Biochemist: Our target is a phosphotransferase system EIIB protein from Actinomycetes, or possibly one domain of it.

Its sequence: MSLAQELLAAVGGRENVASLTRCWARLRFELHDTDLVDEAAVAAQDQVAIAVHQRGQYQIALRSGLLETFDELTVLLRR

The starting minibinder, 71 residues long: SEEELFFEIQELQDKADEKLEAMGIDPDEKAEKVVLDFYAKKYGLKIENKSLYNYSKETLIQLFKDFLENV

Predicted structure:
Amino acid sequence: MSLAQELLAAVGGRENVASLTRCWARLRFELHDTDLVDEAAVAAQDQVAIAVHQRGQYQIALRSGLLETFDELTVLLRR
Amino acid sequence: SEEELFFEIQELQDKADEKLEAMGIDPDEKAEKVVLDFYAKKYGLKIENKSLYNYSKETLIQLFKDFLENV
């Protein structure tokens, strides 16, 4: 599975994602239910440097590959 | 080190997001444009890259610090 696919599953799947934006190295997820997040699965990804709940979002900072991961997530979320 | 720079930028980005929110500006996608426009105006420069992701970490630190000092 790609990083995008693994992160999407870890945040509770497509139906749990209300919106997704990006800024610099961060994915910014607005989630319907933050309790669905598998925090351990997110933290297990080598590319994840930071994962925090803040400003009403679940934010994941990636060490690399942010643009590619965001683009793929956008495709997955449109299905 | 690269890791120290990465985390310094994360802290500065959080501070910039707080300032943008206090100004009534949505920090999600607009943070990059606002910070880059400020930097270009201050230094009289053309902005060739429209995404903060493509700048060096050292330049990003300067961009964020300049923004925070002037707001």
């Amino acid at each position: 599975m790609s990083l995008a696919q693994e992160l999407l599953a870890a945040v509770g799947g497509r139906e749990n994602v209300a919106s997704l934006t990006r800024c610099w190295a961060r994915l910014r997820f607005e989630l319907h239910d933050t309790d669905l997040v598998d925090e351990a699965a997110v933290a297990a990804q080598d590319q994840v440097a930071i994962a925090v709940h803040q400003r009403g979002q679940y934010q994941i900072a990636l060490r690399s590959g942010l643009l590619e991961t965001f683009d793929e997530l956008t495709v997955l979320l449109r299905r | 080190s690269e890791e120290e720079l990465f985390f310094e930028i994360q802290e500065l980005q959080d501070k910039a997001d707080e300032k943008l929110e206090a100004m009534g500006i949505d920090p999600d996608e607009k943070a990059e444009k606002v910070v880059l426009d400020f930097y270009a105006k201050k230094y009289g420069l053309k902005i060739e890259n429209k995404s903060l992701y493509n700048y060096s970490k050292e330049t990003l630190i300067q961009l964020f610090k300049d923004f925070l000092e002037n707001v």

What is the site like?

Structural biologist: The target offers strands bearing I50, A61, R26 and R28, with W24 and R55 on nearby loops. The binder's first helix supplies most of the contacts. All the structures and outcomes we discuss are computed predictions, not measurements.

Biochemist: Binder D28, in helix 2, touches target T21, pairs with R28 and hydrogen-bonds to Q57. If we make D28->E, do we lose affinity?

Structural biologist: No, predicted affinity is kept. The longer acid still touches target T21, but leaves its polar partners and approaches the like-charged E30. The contacts don't explain why that is tolerated. With no gain, the parent sequence, our best so far, keeps D28.

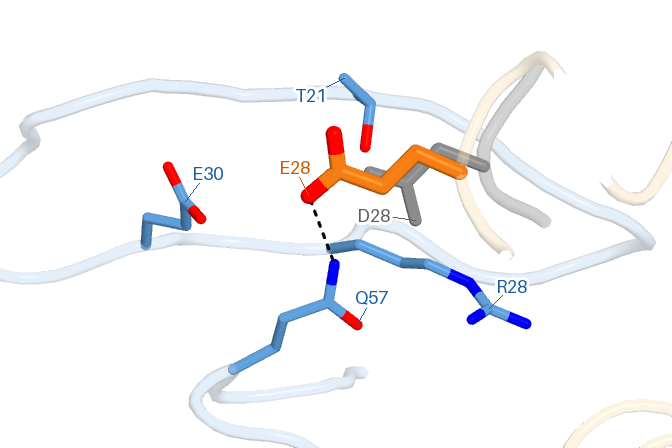
D28->E near target T21, R28, E30 and Q57, with the old side chain gray, the new one orange and target residues blue. Only one of the repeated predictions is pictured each time, with dashes for its possible hydrogen bonds; the text goes by what most predictions agree on, which may be fewer bonds.

Biochemist: In helix 1, binder Q10 rests against target W24 and I50 and hydrogen-bonds to R26. Is Q10->W an upgrade?

Structural biologist: Yes, a large predicted upgrade. The tryptophan spans target W24, R26, I50, Q59, I60 and A61, with a backbone hydrogen bond to R26. Its broad ring probably buries strand surface that glutamine leaves uncovered. W10 joins the parent sequence.

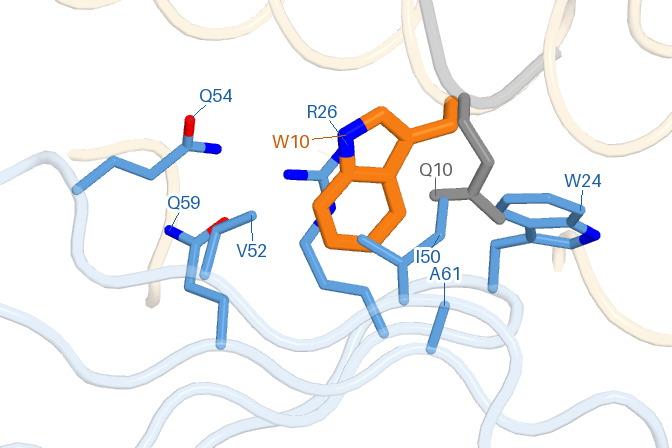
Q10->W among target W24, R26, I50, Q59 and A61.

Biochemist: Binder Y53, in a loop, contacts target W24, L66 and L67 and hydrogen-bonds to the G65 backbone. Is the Y53->Q design a better binder than the parent sequence?

Structural biologist: Yes, it's predicted to be the better binder, and we keep it. Glutamine still touches target W24 and L67, and now hydrogen-bonds to the W24 backbone. That bond may secure the binder's loop against the target's.

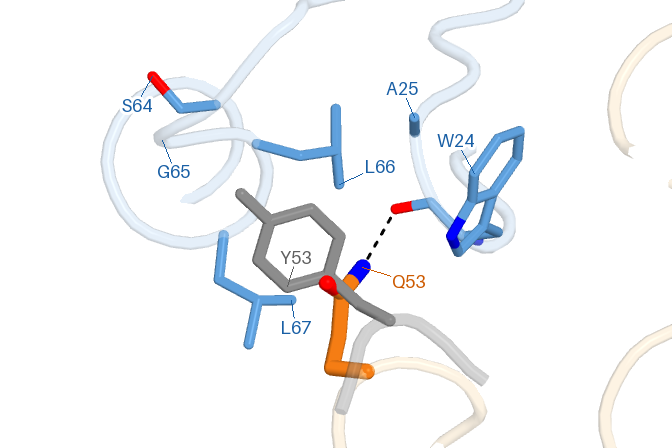
Y53->Q beside target W24, G65, L66 and L67.

Biochemist: In helix 1, binder I9 touches target W24, and binder E21 forms a salt bridge with target R55. Would the design bind better or worse after I9->L and E21->S?

Structural biologist: Much worse, the prediction says. Neither new residue holds a steady contact, and binder F6 slips off target W24, A25 and R63. Lost packing, lost charge pairing or both could be responsible, and neither swap is kept.

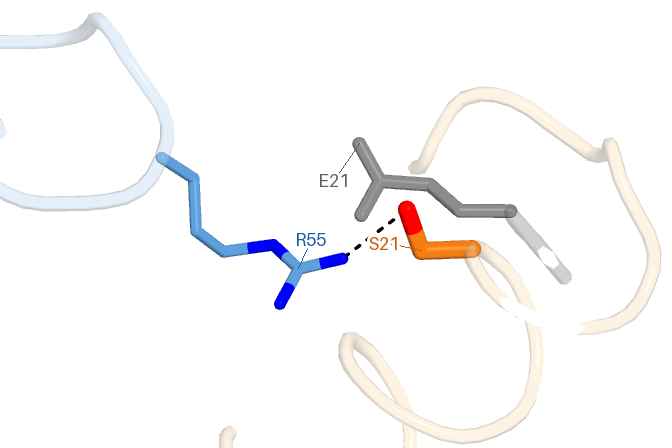
E21->S beside target R55.

Biochemist: Binder E32, in helix 2, now forms a salt bridge with target R22. Does E32->Q damage the interface?

Structural biologist: Yes, modelled binding suffers badly. Glutamine lies against target C23 without the salt bridge, and binder Q13 loses its bond to that cysteine's backbone. The negative charge seems useful here, so E32 stays.

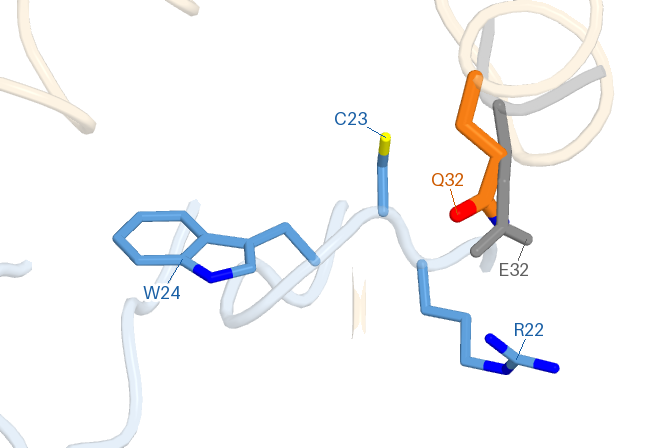
E32->Q near target R22, C23 and W24.

Biochemist: Binder E29, also in helix 2, has no lasting contact with the target. Is it true that E29->D would leave binding unaffected?

Structural biologist: Yes, predicted binding is essentially unaffected. Aspartate doesn't engage the target either, and the charge is the same, so presumably little changes. The parent sequence keeps E29.

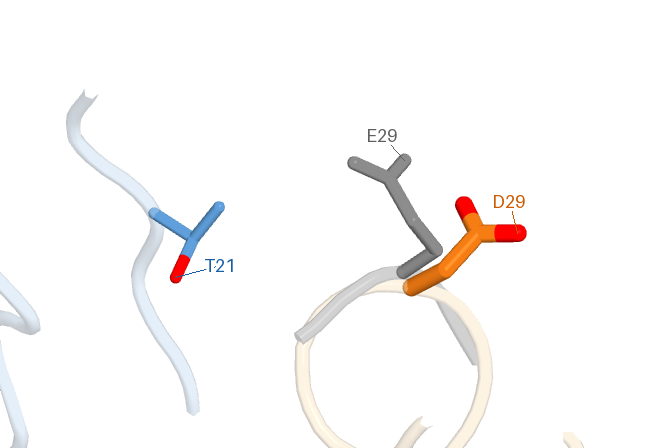
E29->D with target T21.

Biochemist: In the current parent sequence, binder D28 pairs with target R28 and R55, bonds to Q57 and lies near E30. If we make D28->E now, do we lose affinity?

Structural biologist: Yes, computed affinity falls sharply, so D28 stays. Glutamate touches target R28 and keeps the Q57 bond, but the salt bridges disappear. The same swap is neutral in the starting design; it may cost more here because aspartate now also engages target R55.

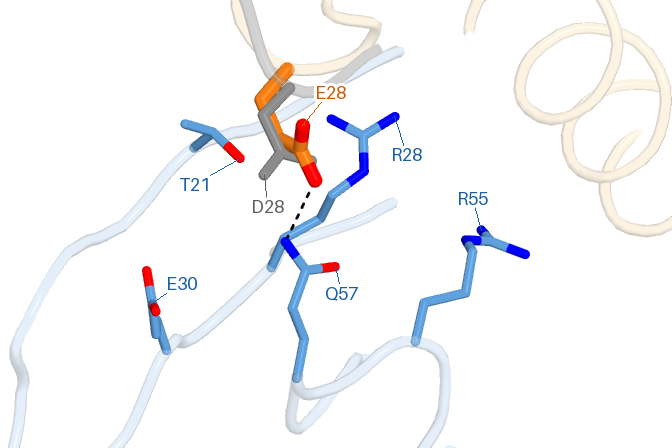
D28->E among target T21, R28, E30, R55 and Q57.

Biochemist: Binder I9, in helix 1, and L60, in helix 3, both lean on target W24. Is I9->L with L60->Y an upgrade?

Structural biologist: No, a steep predicted downgrade, and we drop both. The binder can't be placed reliably, so there are no new contacts to read. The fit around target W24 may be sensitive to shape, but neither swap can be blamed alone.

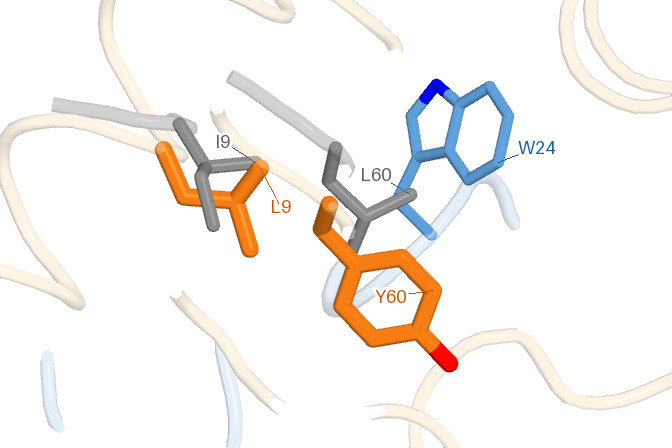
I9->L and L60->Y around target W24.

Biochemist: Take binder L60 alone, with its contact to target W24. Is the L60->R design a better binder than the parent sequence?

Structural biologist: No, it's expected to be far poorer, again without a trustworthy bound arrangement. Arginine, like tyrosine, is larger and more polar than leucine, which suggests this spot suits a compact hydrophobic residue. L60 remains.

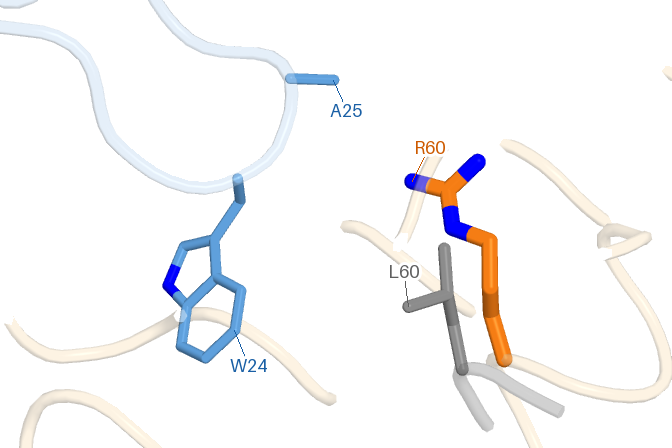
L60->R beside target W24 and A25.

Biochemist: Binder D17, in helix 1, makes a salt bridge with target R28. Would the design bind better or worse after D17->N?

Structural biologist: Far worse, by the prediction. Asparagine finds no stable partner on the target. Since it is nearly the same size as aspartate, the missing charge is the likely cause. We keep D17.

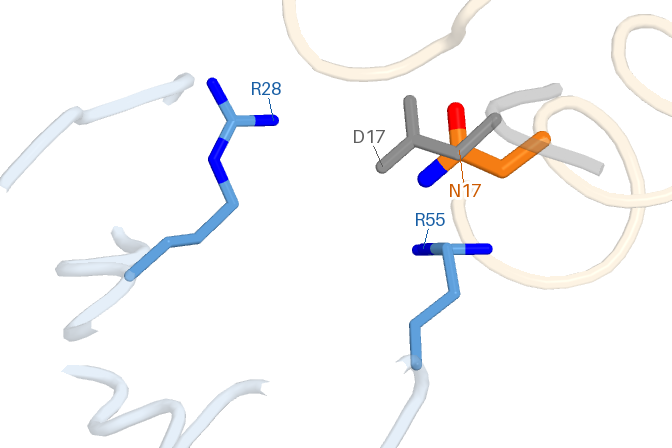
D17->N near target R28 and R55.

Biochemist: Binder D26, in a loop, only grazes target R55. Does D26->Q damage the interface?

Structural biologist: Yes, predicted binding suffers, so D26 stays. Glutamine makes no steady contact, and the binder shifts: its Q13 and A16 meet target W24, while its F6 leaves target W24, A25 and L62. Such a faint original contact hardly explains this; perhaps aspartate shapes the loop.

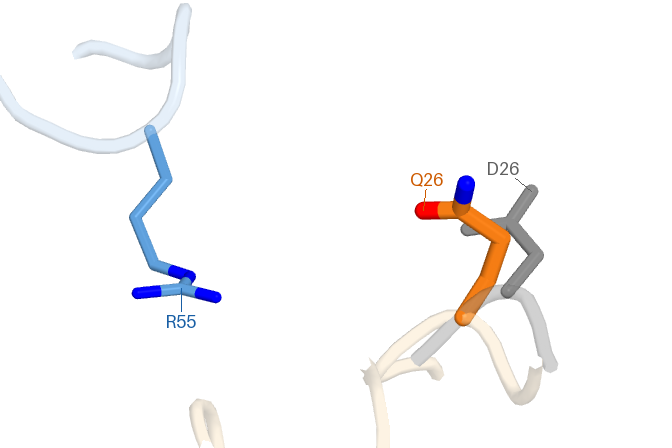
D26->Q beside target R55.

Biochemist: Binder Q13, in helix 1, lies against target R26 and hydrogen-bonds to it and to the C23 backbone. Is it true that Q13->R would leave binding unaffected?

Structural biologist: No, computed binding drops steeply, and no dependable complex emerges. A long, positive side chain may be repelled by target R26 and R28. The swap is discarded.

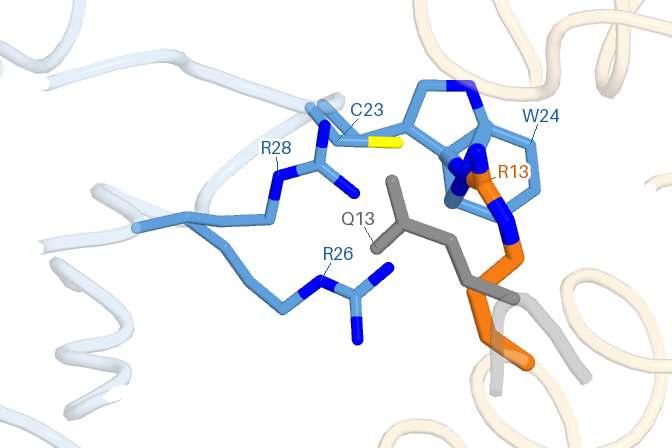
Q13->R among target C23, W24, R26 and R28.

Biochemist: Binder D14, in helix 1, pairs with target R26 and bonds to Q54, while binder L52, in a loop, touches target W24. If we make D14->N and L52->F, do we lose affinity?

Structural biologist: No, we gain predicted affinity, and both swaps enter the parent sequence. The asparagine hydrogen-bonds to target R26 and Q54, and the phenylalanine covers target C23 as well as W24. Elsewhere, binder Q13 loses its bond to target C23, and binder E32 trades its salt bridge for contact with that cysteine. Broader packing may outweigh the lost charge pairing, but we can't assign the credit to either swap.

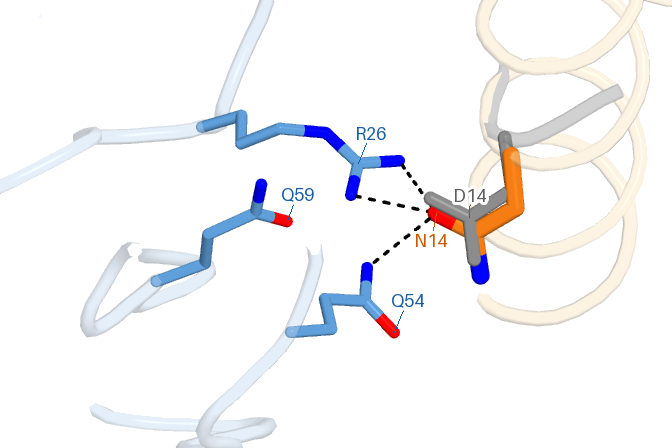
D14->N near target R26, Q54 and Q59.

Biochemist: Binder F6, early in helix 1, nestles among target W24, A25, A49, A61, L62 and R63. Is F6->N an upgrade?

Structural biologist: No, a severe downgrade in the prediction, which leaves the binder's position uncertain. A small polar amide probably can't replace an aromatic ring on this largely nonpolar patch. F6 stays.

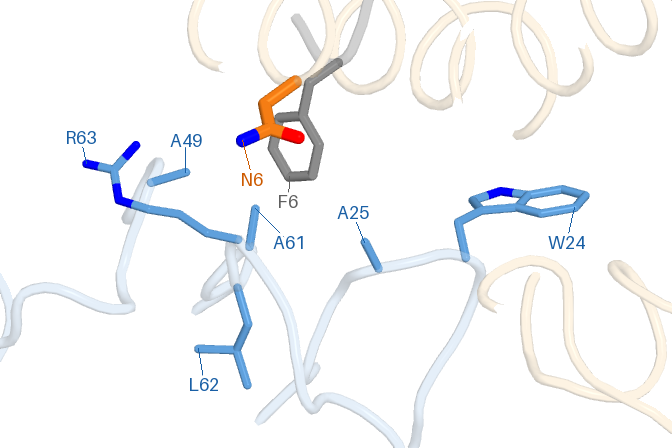
F6->N among target W24, A25, A49, A61, L62 and R63.

Biochemist: Binder Q13 still rests on target R26 and hydrogen-bonds to it. Is the Q13->M design a better binder than the parent sequence?

Structural biologist: No, it's modelled as poorer, and isn't kept. Methionine touches target C23, W24 and R26 without that hydrogen bond, and binder W10 loses its backbone bond to target R26 and its contact with Q59 and I60. Extra packing apparently doesn't repay those losses.

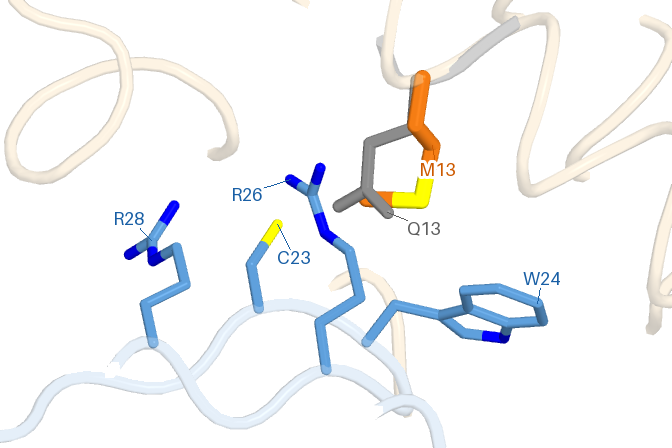
Q13->M beside target C23, W24, R26 and R28.

Biochemist: What about trimming that same glutamine back from target R26? Would the design bind better or worse after Q13->A?

Structural biologist: Much worse, as computed. Alanine scarcely reaches target R26, and binder W10 suffers the same losses as with methionine. Glutamine may hold that arginine where it suits the tryptophan, so we retain Q13.

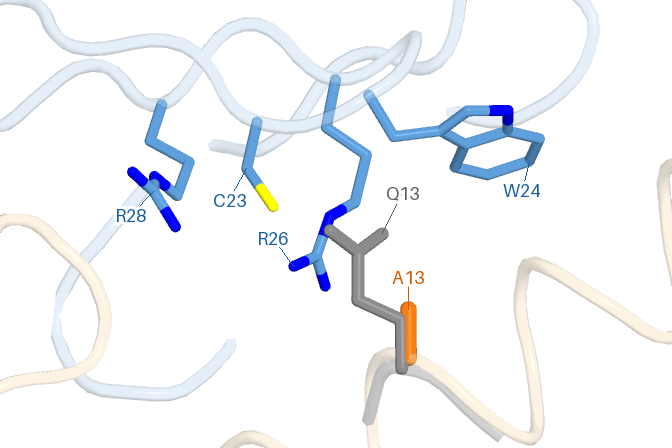
Q13->A with target C23, W24, R26 and R28.

Biochemist: Binder E21 lies against target R55 and forms a salt bridge with it. Does E21->I damage the interface?

Structural biologist: No, predicted binding holds. Isoleucine keeps the contact with target R55 without a charge, suggesting that packing is enough here. It brings no gain, so the parent sequence keeps E21.

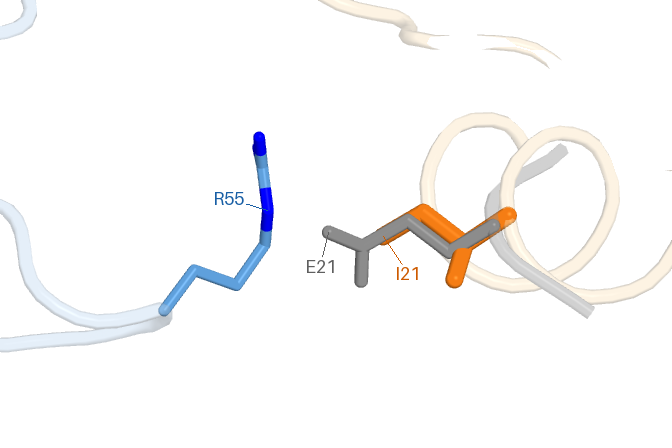
E21->I beside target R55.

Biochemist: Binder W10 covers target R26, I50, Q59, I60 and A61, and both it and binder Q13 hydrogen-bond to that arginine. Is it true that W10->L with Q13->I would leave binding unaffected?

Structural biologist: No, binding is expected to drop, and neither swap is kept. Leucine reaches only target W24, R26 and A61, while isoleucine touches target C23 and W24. Reduced strand coverage and the lost hydrogen bonds could both contribute.

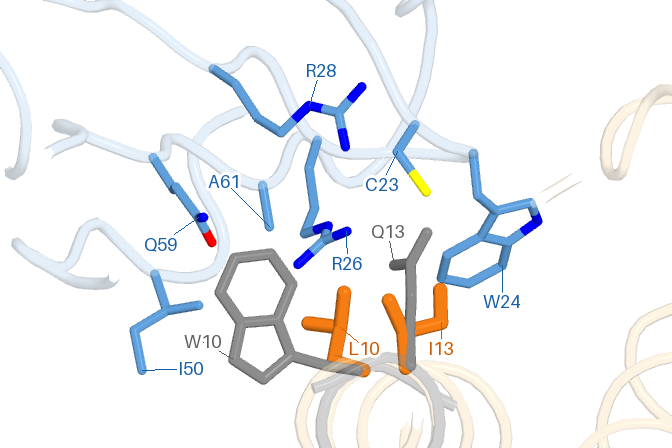
W10->L and Q13->I among target C23, W24, R26, I50, Q59 and A61.

Biochemist: Which design is best overall?

Structural biologist: The one carrying Q10->W, D14->N, L52->F and Y53->Q. It is predicted to bind far better than the start, with a confidently modelled interface.

Its sequence: SEEELFFEIWELQNKADEKLEAMGIDPDEKAEKVVLDFYAKKYGLKIENKSFQNYSKETLIQLFKDFLENV

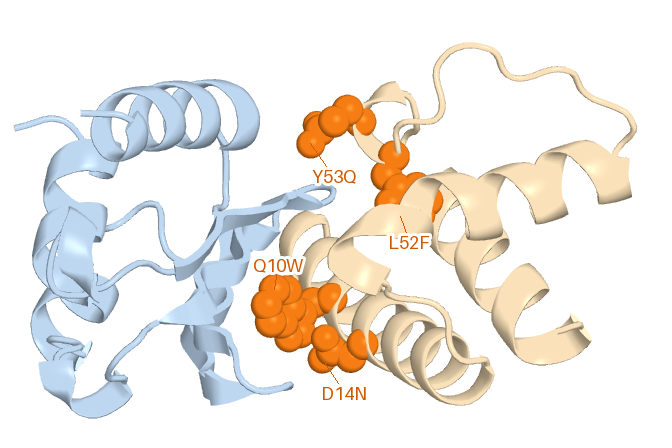
The final complex, with the target pale blue, the binder pale orange and side chains that differ from the start as orange spheres.

Biochemist: So what does this target want from a binder?

Structural biologist: The predictions favor aromatic anchors on the binder's first helix: F6 on the patch around target A25 and L62, and W10 across the strands. Around target W24, they favor hydrophobic binder residues I9, F52 and L60, plus Q53 bonding to the target backbone. Target R26 suits hydrogen-bonding partners, especially binder Q13; binder N14 also serves, though it is only assessed together with F52.

They also favor short acids at binder positions 17 and 28, facing target R28, and keeping binder D26 and E32. Binder positions 21 and 29 tolerate isoleucine and aspartate, respectively. Avoid arginine at binder positions 13 and 60, a small polar residue at 6, and trading the hydrogen bond at 13 for nonpolar contact.